# Side-chain requirements for a nanobody against a carrier domain

An acidic surface with exposed leucines poses a double problem: a binder must cover the nonpolar side chains without burying the neighbouring carboxylates unpartnered. Here that surface belongs to a carrier domain-containing protein from Acidobacteriaceae. All structures and binding effects below are computed predictions, not experimental observations.

Target sequence: MQIAINSTADIEALLIKLIKEGNPETPAEVVESKTVPFKDIKGFDSLSALEILTELEEETGIHVEDDIFYVDVKPKKFRSIQETASAIWATLQKGGKQHA

Starting nanobody: EVQLVESGGGLVQAGGSLRLSCAASGRTDSIIIMGWFRQAPGKERTFVARIRWSNDSTYYADSVKGRFTISRDNAKNTVYLQMNSLKPEDTAIYYCAAVVPLPGFRRERYWGQGTQVTVSS

Predicted starting complex, target first:
């Protein structure tokens, strides 16, 4: 049964949960709304991002690419968890779909 | 410990096809995700495709959707990338990647050494 997403906060809470589960070497208190995974979590890379988004899809049906974790400018501007949740929510509002 | 070995890269003309393979060896009785990334000269590594082992769920980058197919061999810890209708912009080093479980619901992540794909016009 897929989790229904009704707000940015729902996405944020799920991202925090998934990132904590996938990054056992990172103290749990480090993973919070303002955490920037690519900068603040040691070893967090594009495979880590892919893993998180794959699990997000499994729990919610939401499909997004790993570039959701940054703004594609030069130099790249990496998003916090809160900003990532907002970007995912915005994608859903533009016609993104939860997987049925 | 897991090792990932890619194969199947090479030189191909635009419009052609290649099939990449990635074999996982070592402690591989359980896999969560395997997938492919690529890195063009002077560019950052970017996502191509992935498959979730438990349910064969696949996902593709928009740039390859409809042209590339990821699949796996259930009897082997091997993932494949069938690349059709190749374009010069597909030229890159293709990296295999894997996420495997550790005790306590933790995960370990591995990258292969890469295989070169060159698409000439």
């Amino acid at each position: 049964m897929q989790i229904a997403i009704n707000s940015t906060a729902d996405i944020e809470a799920l991202l925090i949960k998934l990132i904590k589960e996938g990054n056992p070497e990172t103290p749990a208190e480090v993973v919070e709304s303002k955490t920037v995974p690519f900068k603040d979590i040691k070893g967090f890379d594009s495979l880590s991002a892919l893993e998180i988004l794959t699990e997000l899809e499994e729990e919610t049906g939401i499909h997004v690419e790993d570039d959701i974790f940054y703004v594609d400018v030069k130099p790249k501007k990496f998003r916090s968890i809160q900003e990532t949740a907002s970007a995912i929510w915005a994608t859903l509002q533009k016609g993104g779909k939860q997987h049925a | 410990e897991v090792q990932l070995v890619e194969s199947g890269g090479g030189l191909v003309q635009a419009g052609g096809s290649l099939r990449l393979s990635c074999a996982a060896s070592g402690r591989t009785d359980s896999i969560i995700i395997m997938g492919w990334f690529r890195q063009a000269p002077g560019k950052e590594r970017t996502f191509v495709a992935r498959i979730r082992w438990s349910n064969d769920s696949t996902y593709y980058a928009d740039s390859v959707k409809g042209r590339f197919t990821i699949s796996r061999d259930n009897a082997k810890n091997t993932v494949y990338l069938q690349m059709n209708s190749l374009k010069p912009e597909d030229t890159a080093i293709y990296y295999c990647a894997a996420v495997v479980p550790l005790p306590g619901f933790r995960r370990e992540r591995y990258w292969g050494q890469g295989t070169q794909v060159t698409v000439s016009s």

Residues are numbered sequentially along each chain, not by an antibody scheme. Each mutant makes one change to the nanobody and is compared with the baseline, the best design up to that point.

## The CDR3 loop

F105K replaces a phenylalanine that only grazes target E21. The mutant comes out ahead in the prediction and becomes the baseline. The lysine is just as peripheral, so contacts do not explain the gain, though a positive charge may suit this acidic surface at longer range.

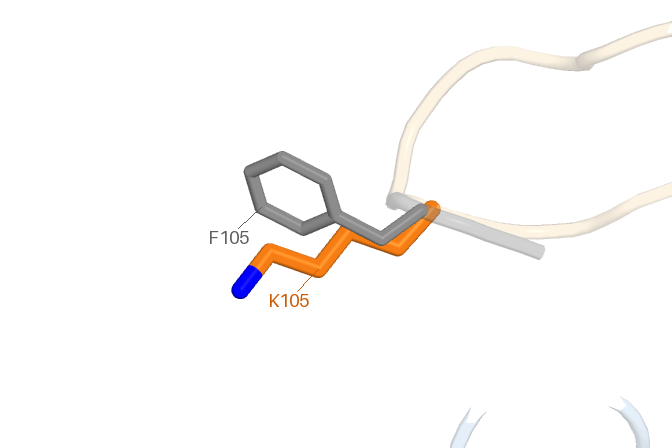
F105K, with no target residue near enough to draw; close-ups show old side chains in gray, new ones in orange and target residues in blue. Throughout, dashed lines are the polar contacts of just the one model drawn; the text follows the consensus of the predictions, so the two can differ.

R109F removes an arginine that hydrogen-bonds to the backbone of target G22, rests against L47 and forms a salt bridge with E51. By the model, binding becomes far less likely. No reliable placement emerges, probably because phenylalanine can replace neither polar interaction.

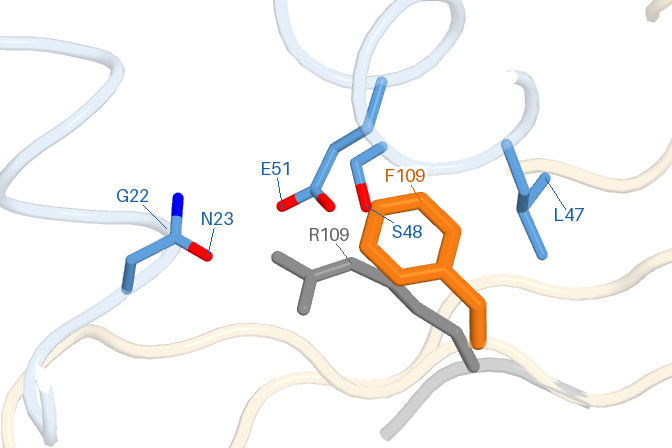
R109F, overlaid on the baseline pose, with target G22, N23, L47, S48 and E51.

## The helical face around target T54

In CDR1, I33Y exchanges an isoleucine lying against target E51 and T54 for tyrosine. This mutant falls far behind in the prediction. It has no convincing pose, which suggests that the ring fits poorly against the helix.

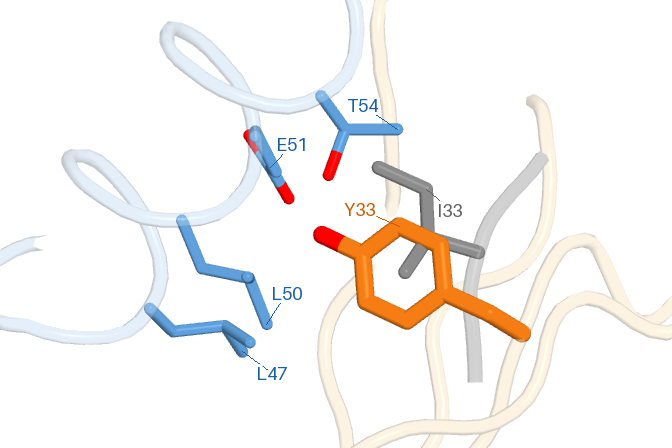
I33Y with target L47, L50, E51 and T54.

R50M alters a CDR2 arginine that lies on target L50 and T54, hydrogen-bonds to T54 and pairs with E57. The model rates the mutant much less likely to bind and cannot place it confidently. Methionine keeps a long, flexible chain, so the missing charge and hydrogen-bond donors are the likely cause.

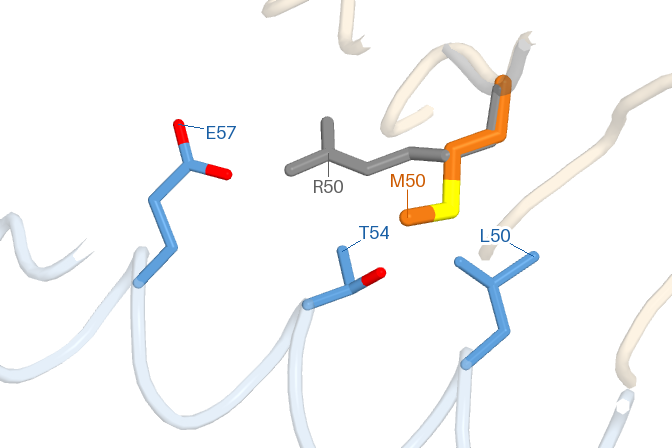
R50M, overlaid on the baseline pose, with target L50, T54 and E57.

S57G strips the side chain from a CDR2 serine that brushes target E57. It comes out behind in the prediction. Glycine makes no steady contact, although nanobody E44 gains packing against target K76. Losing the hydroxyl or loosening the loop could account for the decline.

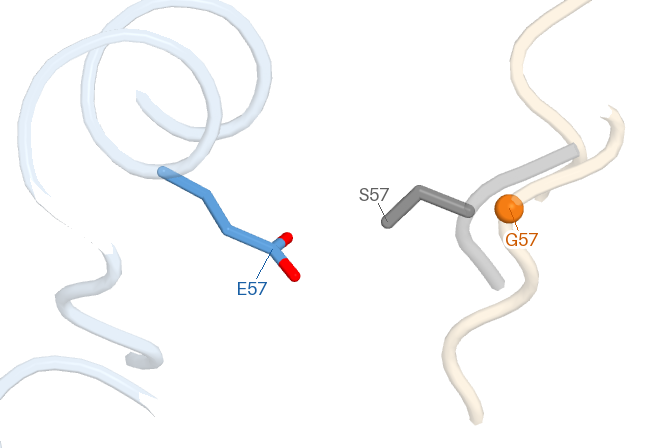
S57G with target E57.

R50Y puts an aromatic hydroxyl in place of the arginine that engages target L50, T54 and E57. Predicted binding drops far behind the baseline. Tyrosine keeps only the L50 contact. Nanobody R52 takes over target E57 but leaves T54, and nanobody I33 loses target E51 and T54, so the disturbance seems to spread along the helix.

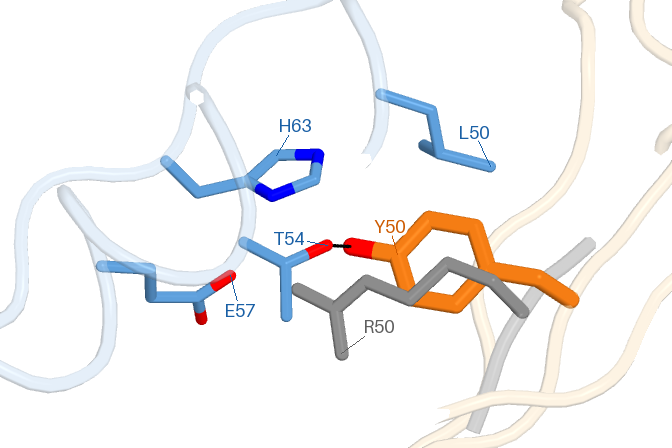
R50Y with target L50, T54, E57 and H63.

V99N makes a polar residue of the CDR3 valine that sits against target L47 and E51. The mutant is much less likely to bind, by the model. Asparagine reaches the same residues, but the nanobody docks differently. An amide is presumably a poor cover for leucine.

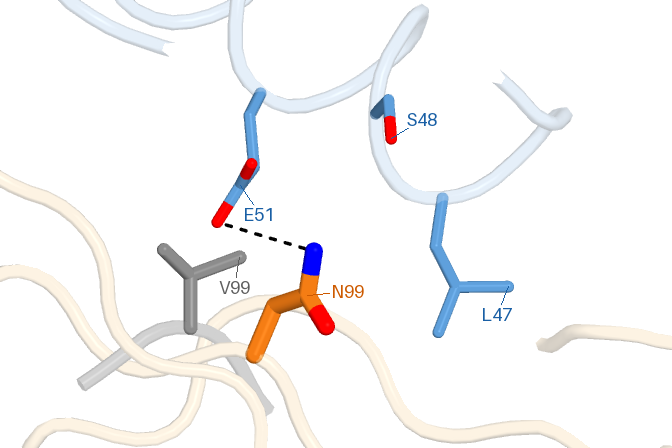
V99N with target L47, S48 and E51.

I33V shortens the isoleucine on target E51 and T54 by one carbon. The prediction puts it far behind. The pose shifts, moving valine onto target L50, while nanobody F37 and F47 lose that leucine and nanobody E44 loses its salt bridge to target K76. New salt bridges, from nanobody R50 to target E65 and from nanobody R52 to target E57, apparently cannot compensate.

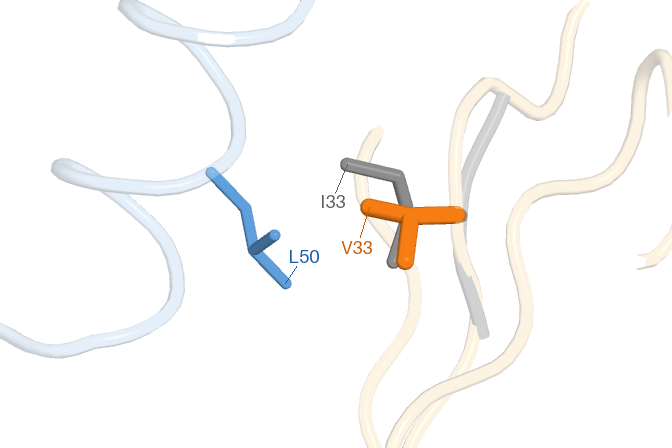
I33V with target L50, the baseline nanobody overlaid on the mutant's pose.

I33A cuts the same contact with target E51 and T54 back to a methyl group. The model finds it less likely to bind. In an altered pose, alanine only skims target L47 and L50. Isoleucine may set the nanobody's position on the helix, though the contacts do not explain why alanine costs less than valine.

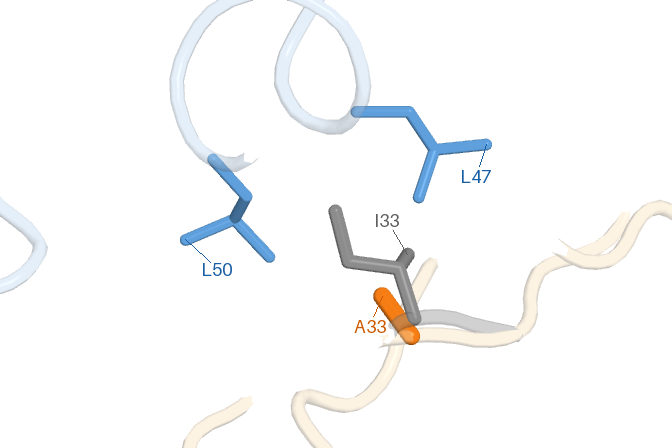
I33A with target L47 and L50, the baseline nanobody overlaid on the mutant's pose.

## The flanks near target E65 and G22

Y59F removes the hydroxyl from a CDR2 tyrosine that lies across target H63, V64 and E65. The mutant comes out ahead in the prediction, and the baseline now carries both F105K and Y59F. Phenylalanine keeps those contacts, and nanobody F47 also reaches target E65. The ring appears to do the work, and may settle more easily without a hydroxyl to accommodate.

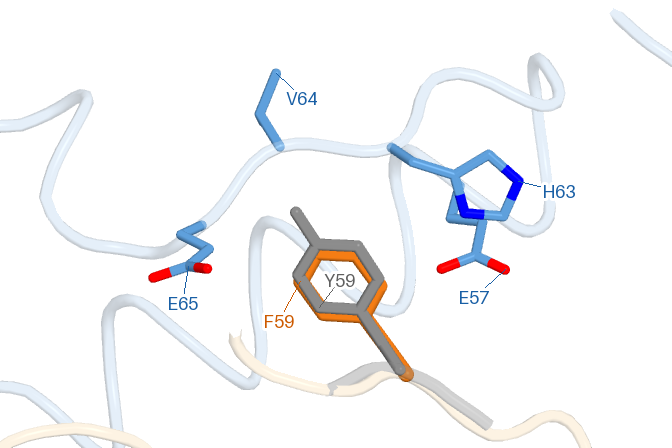
Y59F with target E57, H63, V64 and E65.

R109L substitutes leucine for the arginine that meets target G22, L47, S48 and E51. Binding is far less likely by the model, which finds no dependable pose. As with phenylalanine, nonpolar contact alone seems insufficient.

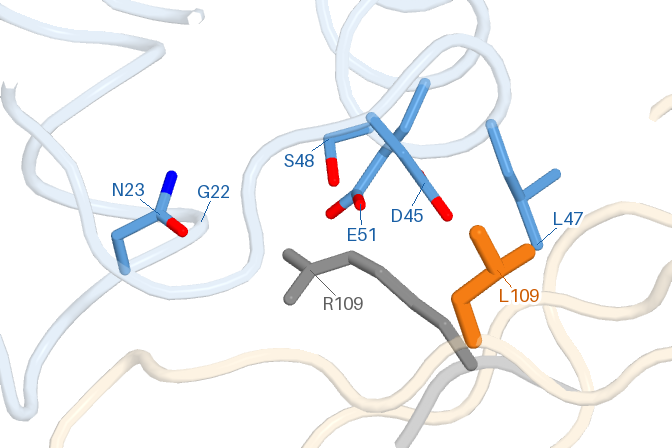
R109L, overlaid on the baseline pose, with target G22, N23, D45, L47, S48 and E51.

R109H offers a polar ring in place of that arginine's link between target G22 and E51. It lands far behind in the prediction. Histidine touches target L47 and S48 and hydrogen-bonds to E51, but lacks the salt bridge and the bond to G22. Nanobody F47, R106 and W111 also lose interactions with target E65, E25 and D45, respectively. Shorter and mostly neutral, histidine probably cannot stand in for arginine's reach and charge.

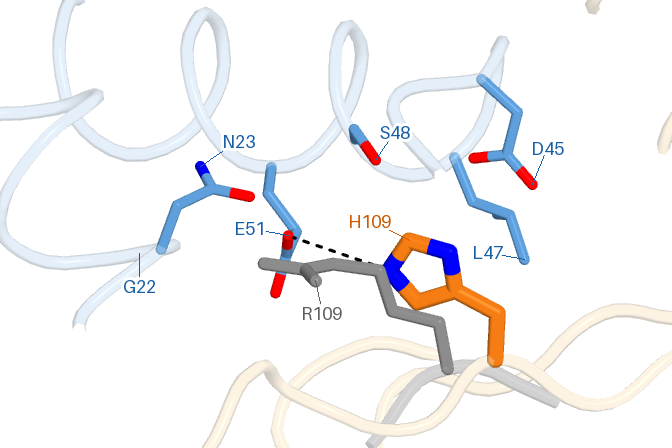
R109H with target G22, N23, D45, L47, S48 and E51.

F59W enlarges the ring resting on target H63, V64 and E65. By the model, this mutant is much less likely to bind. Tryptophan gains a hydrogen bond to target E65 but leaves V64. Nanobody F47 and D62 lose their hold on target E65, and nanobody R50 stops packing against target T54. The larger ring seems to displace its neighbours.

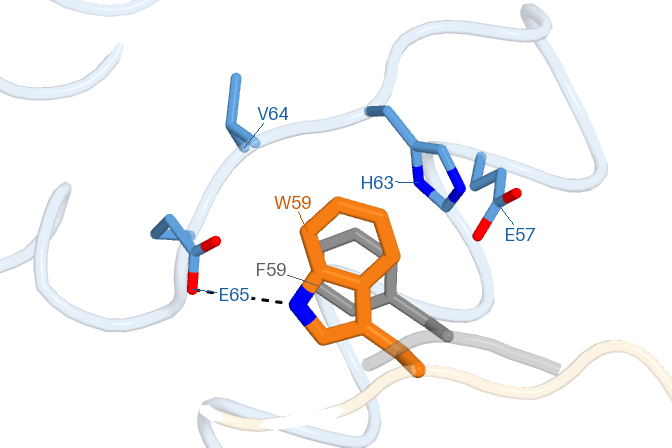
F59W with target E57, H63, V64 and E65.

## Target L47 and the surrounding glutamates

A97Y introduces tyrosine where a CDR3 alanine touches target L47. The prediction leaves it far behind, without a credible pose. Nanobody F37, V99, R109 and W111 already surround that leucine, so there is probably no room for a ring.

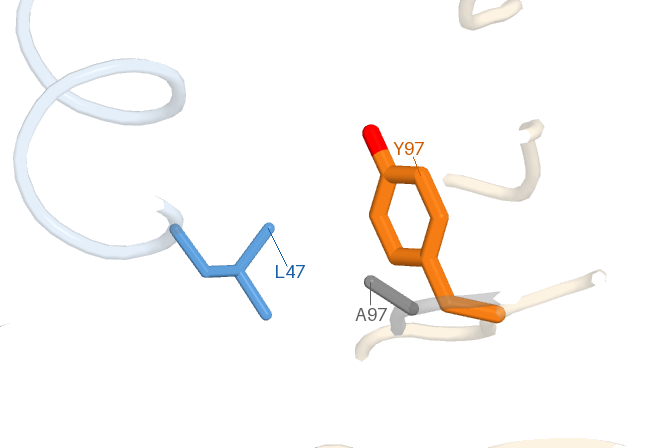
A97Y with target L47.

R50H places histidine where arginine spans target L50, T54 and E57. The modelled chance of binding falls steeply, and no trustworthy pose appears. Together with methionine and tyrosine, this points to a need for length and positive charge in the same side chain.

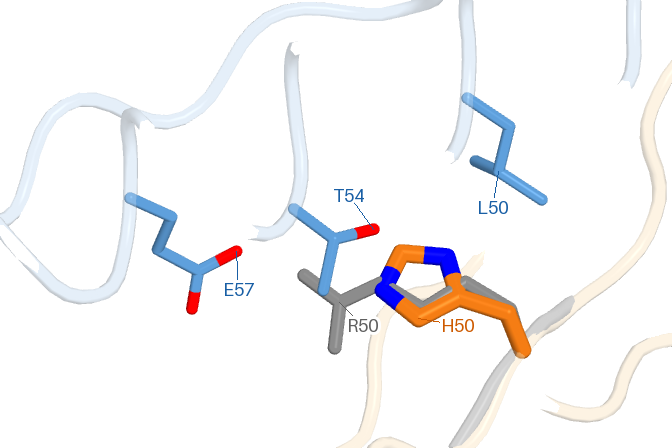
R50H, overlaid on the baseline pose, with target L50, T54 and E57.

R109F recurs on the baseline containing F59, again replacing the arginine that contacts target G22, L47, S48 and E51. It comes out far behind in the prediction. The pose is still unresolved, so the improvement at nanobody position 59 does not appear to make this arginine dispensable.

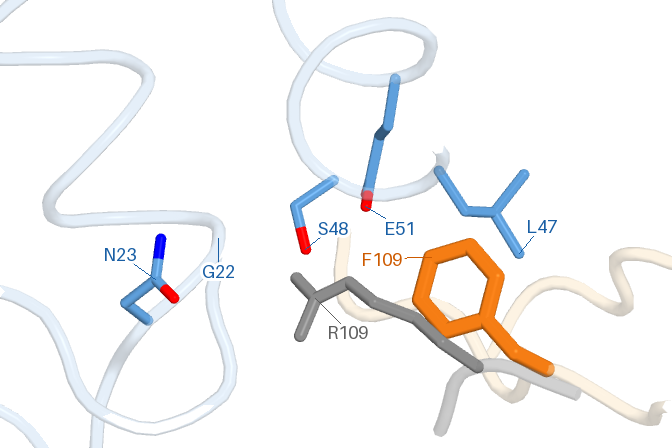
R109F with target G22, N23, L47, S48 and E51.

I33S sets a small polar residue where isoleucine meets target E51 and T54. The model judges binding far less likely and settles on no firm pose. With larger and smaller replacements all behind, isoleucine's particular nonpolar shape seems to matter.

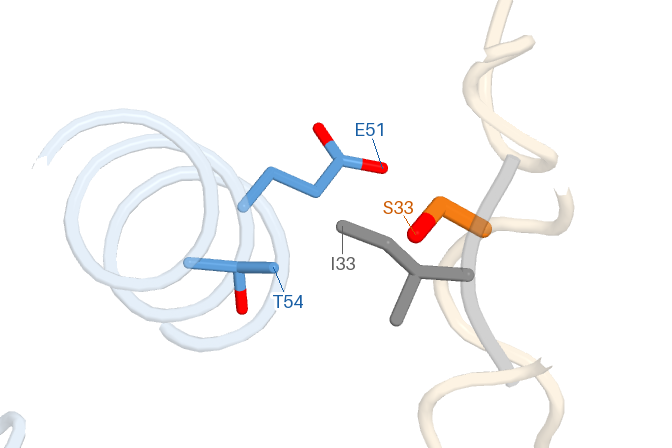
I33S with target E51 and T54.

R52H replaces a CDR2 arginine that lies against target T54 and E58 and forms salt bridges with E55 and E58. The mutant trails far behind in the prediction. Histidine keeps the packing but neither bridge. Nanobody R107 picks up target E55, while nanobody F47 and R106 lose packing on target E65 and E25, respectively. The lost charge pairing is the likeliest explanation.

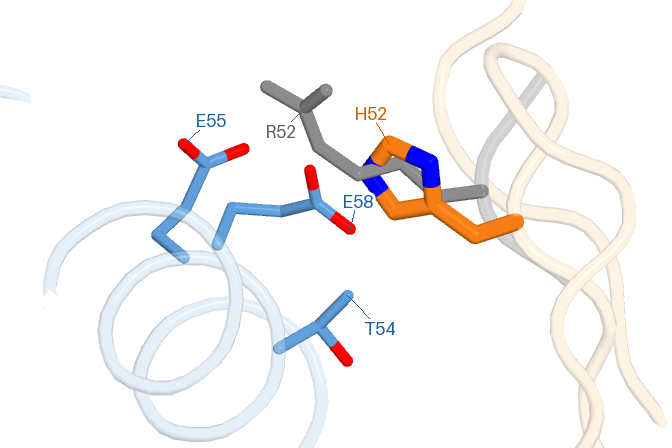
R52H with target T54, E55 and E58.

## What the target asks of a binder

The best design combines F105K and Y59F. It comes out ahead of the starting nanobody in the prediction, with a moderately confident interface.

Final nanobody: EVQLVESGGGLVQAGGSLRLSCAASGRTDSIIIMGWFRQAPGKERTFVARIRWSNDSTFYADSVKGRFTISRDNAKNTVYLQMNSLKPEDTAIYYCAAVVPLPGKRRERYWGQGTQVTVSS

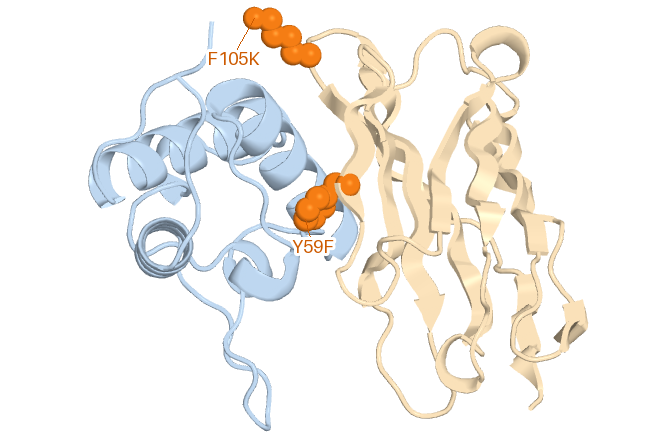
The final complex, with the target in pale blue, the nanobody in pale orange and the changed side chains as orange spheres.

The predictions favor a closely fitted nonpolar centre bordered by arginines. Nanobody R50 pairs with target E57, nanobody R52 with target E55 and E58, and nanobody R109 with target E51 and the G22 backbone. Each appears to need a long, positively charged hydrogen-bond donor.

At the centre, the model prefers isoleucine at nanobody position 33, against target E51 and T54, with a small residue at 97 and a nonpolar one at 99 over target L47. Framework residues F37, F47 and W111 complete the cover of target L47 and L50, though they remain untested. At the nanobody's edges, the predictions favor phenylalanine at 59, serine over glycine at 57, and lysine over phenylalanine at 105.

They weigh against replacing the arginines with neutral residues or histidine, adding bulk at 33, 59 or 97, trimming 33, and making 99 polar. A new hydrogen bond or salt bridge offers no predicted advantage in these mutants when it comes at the expense of the surrounding fit.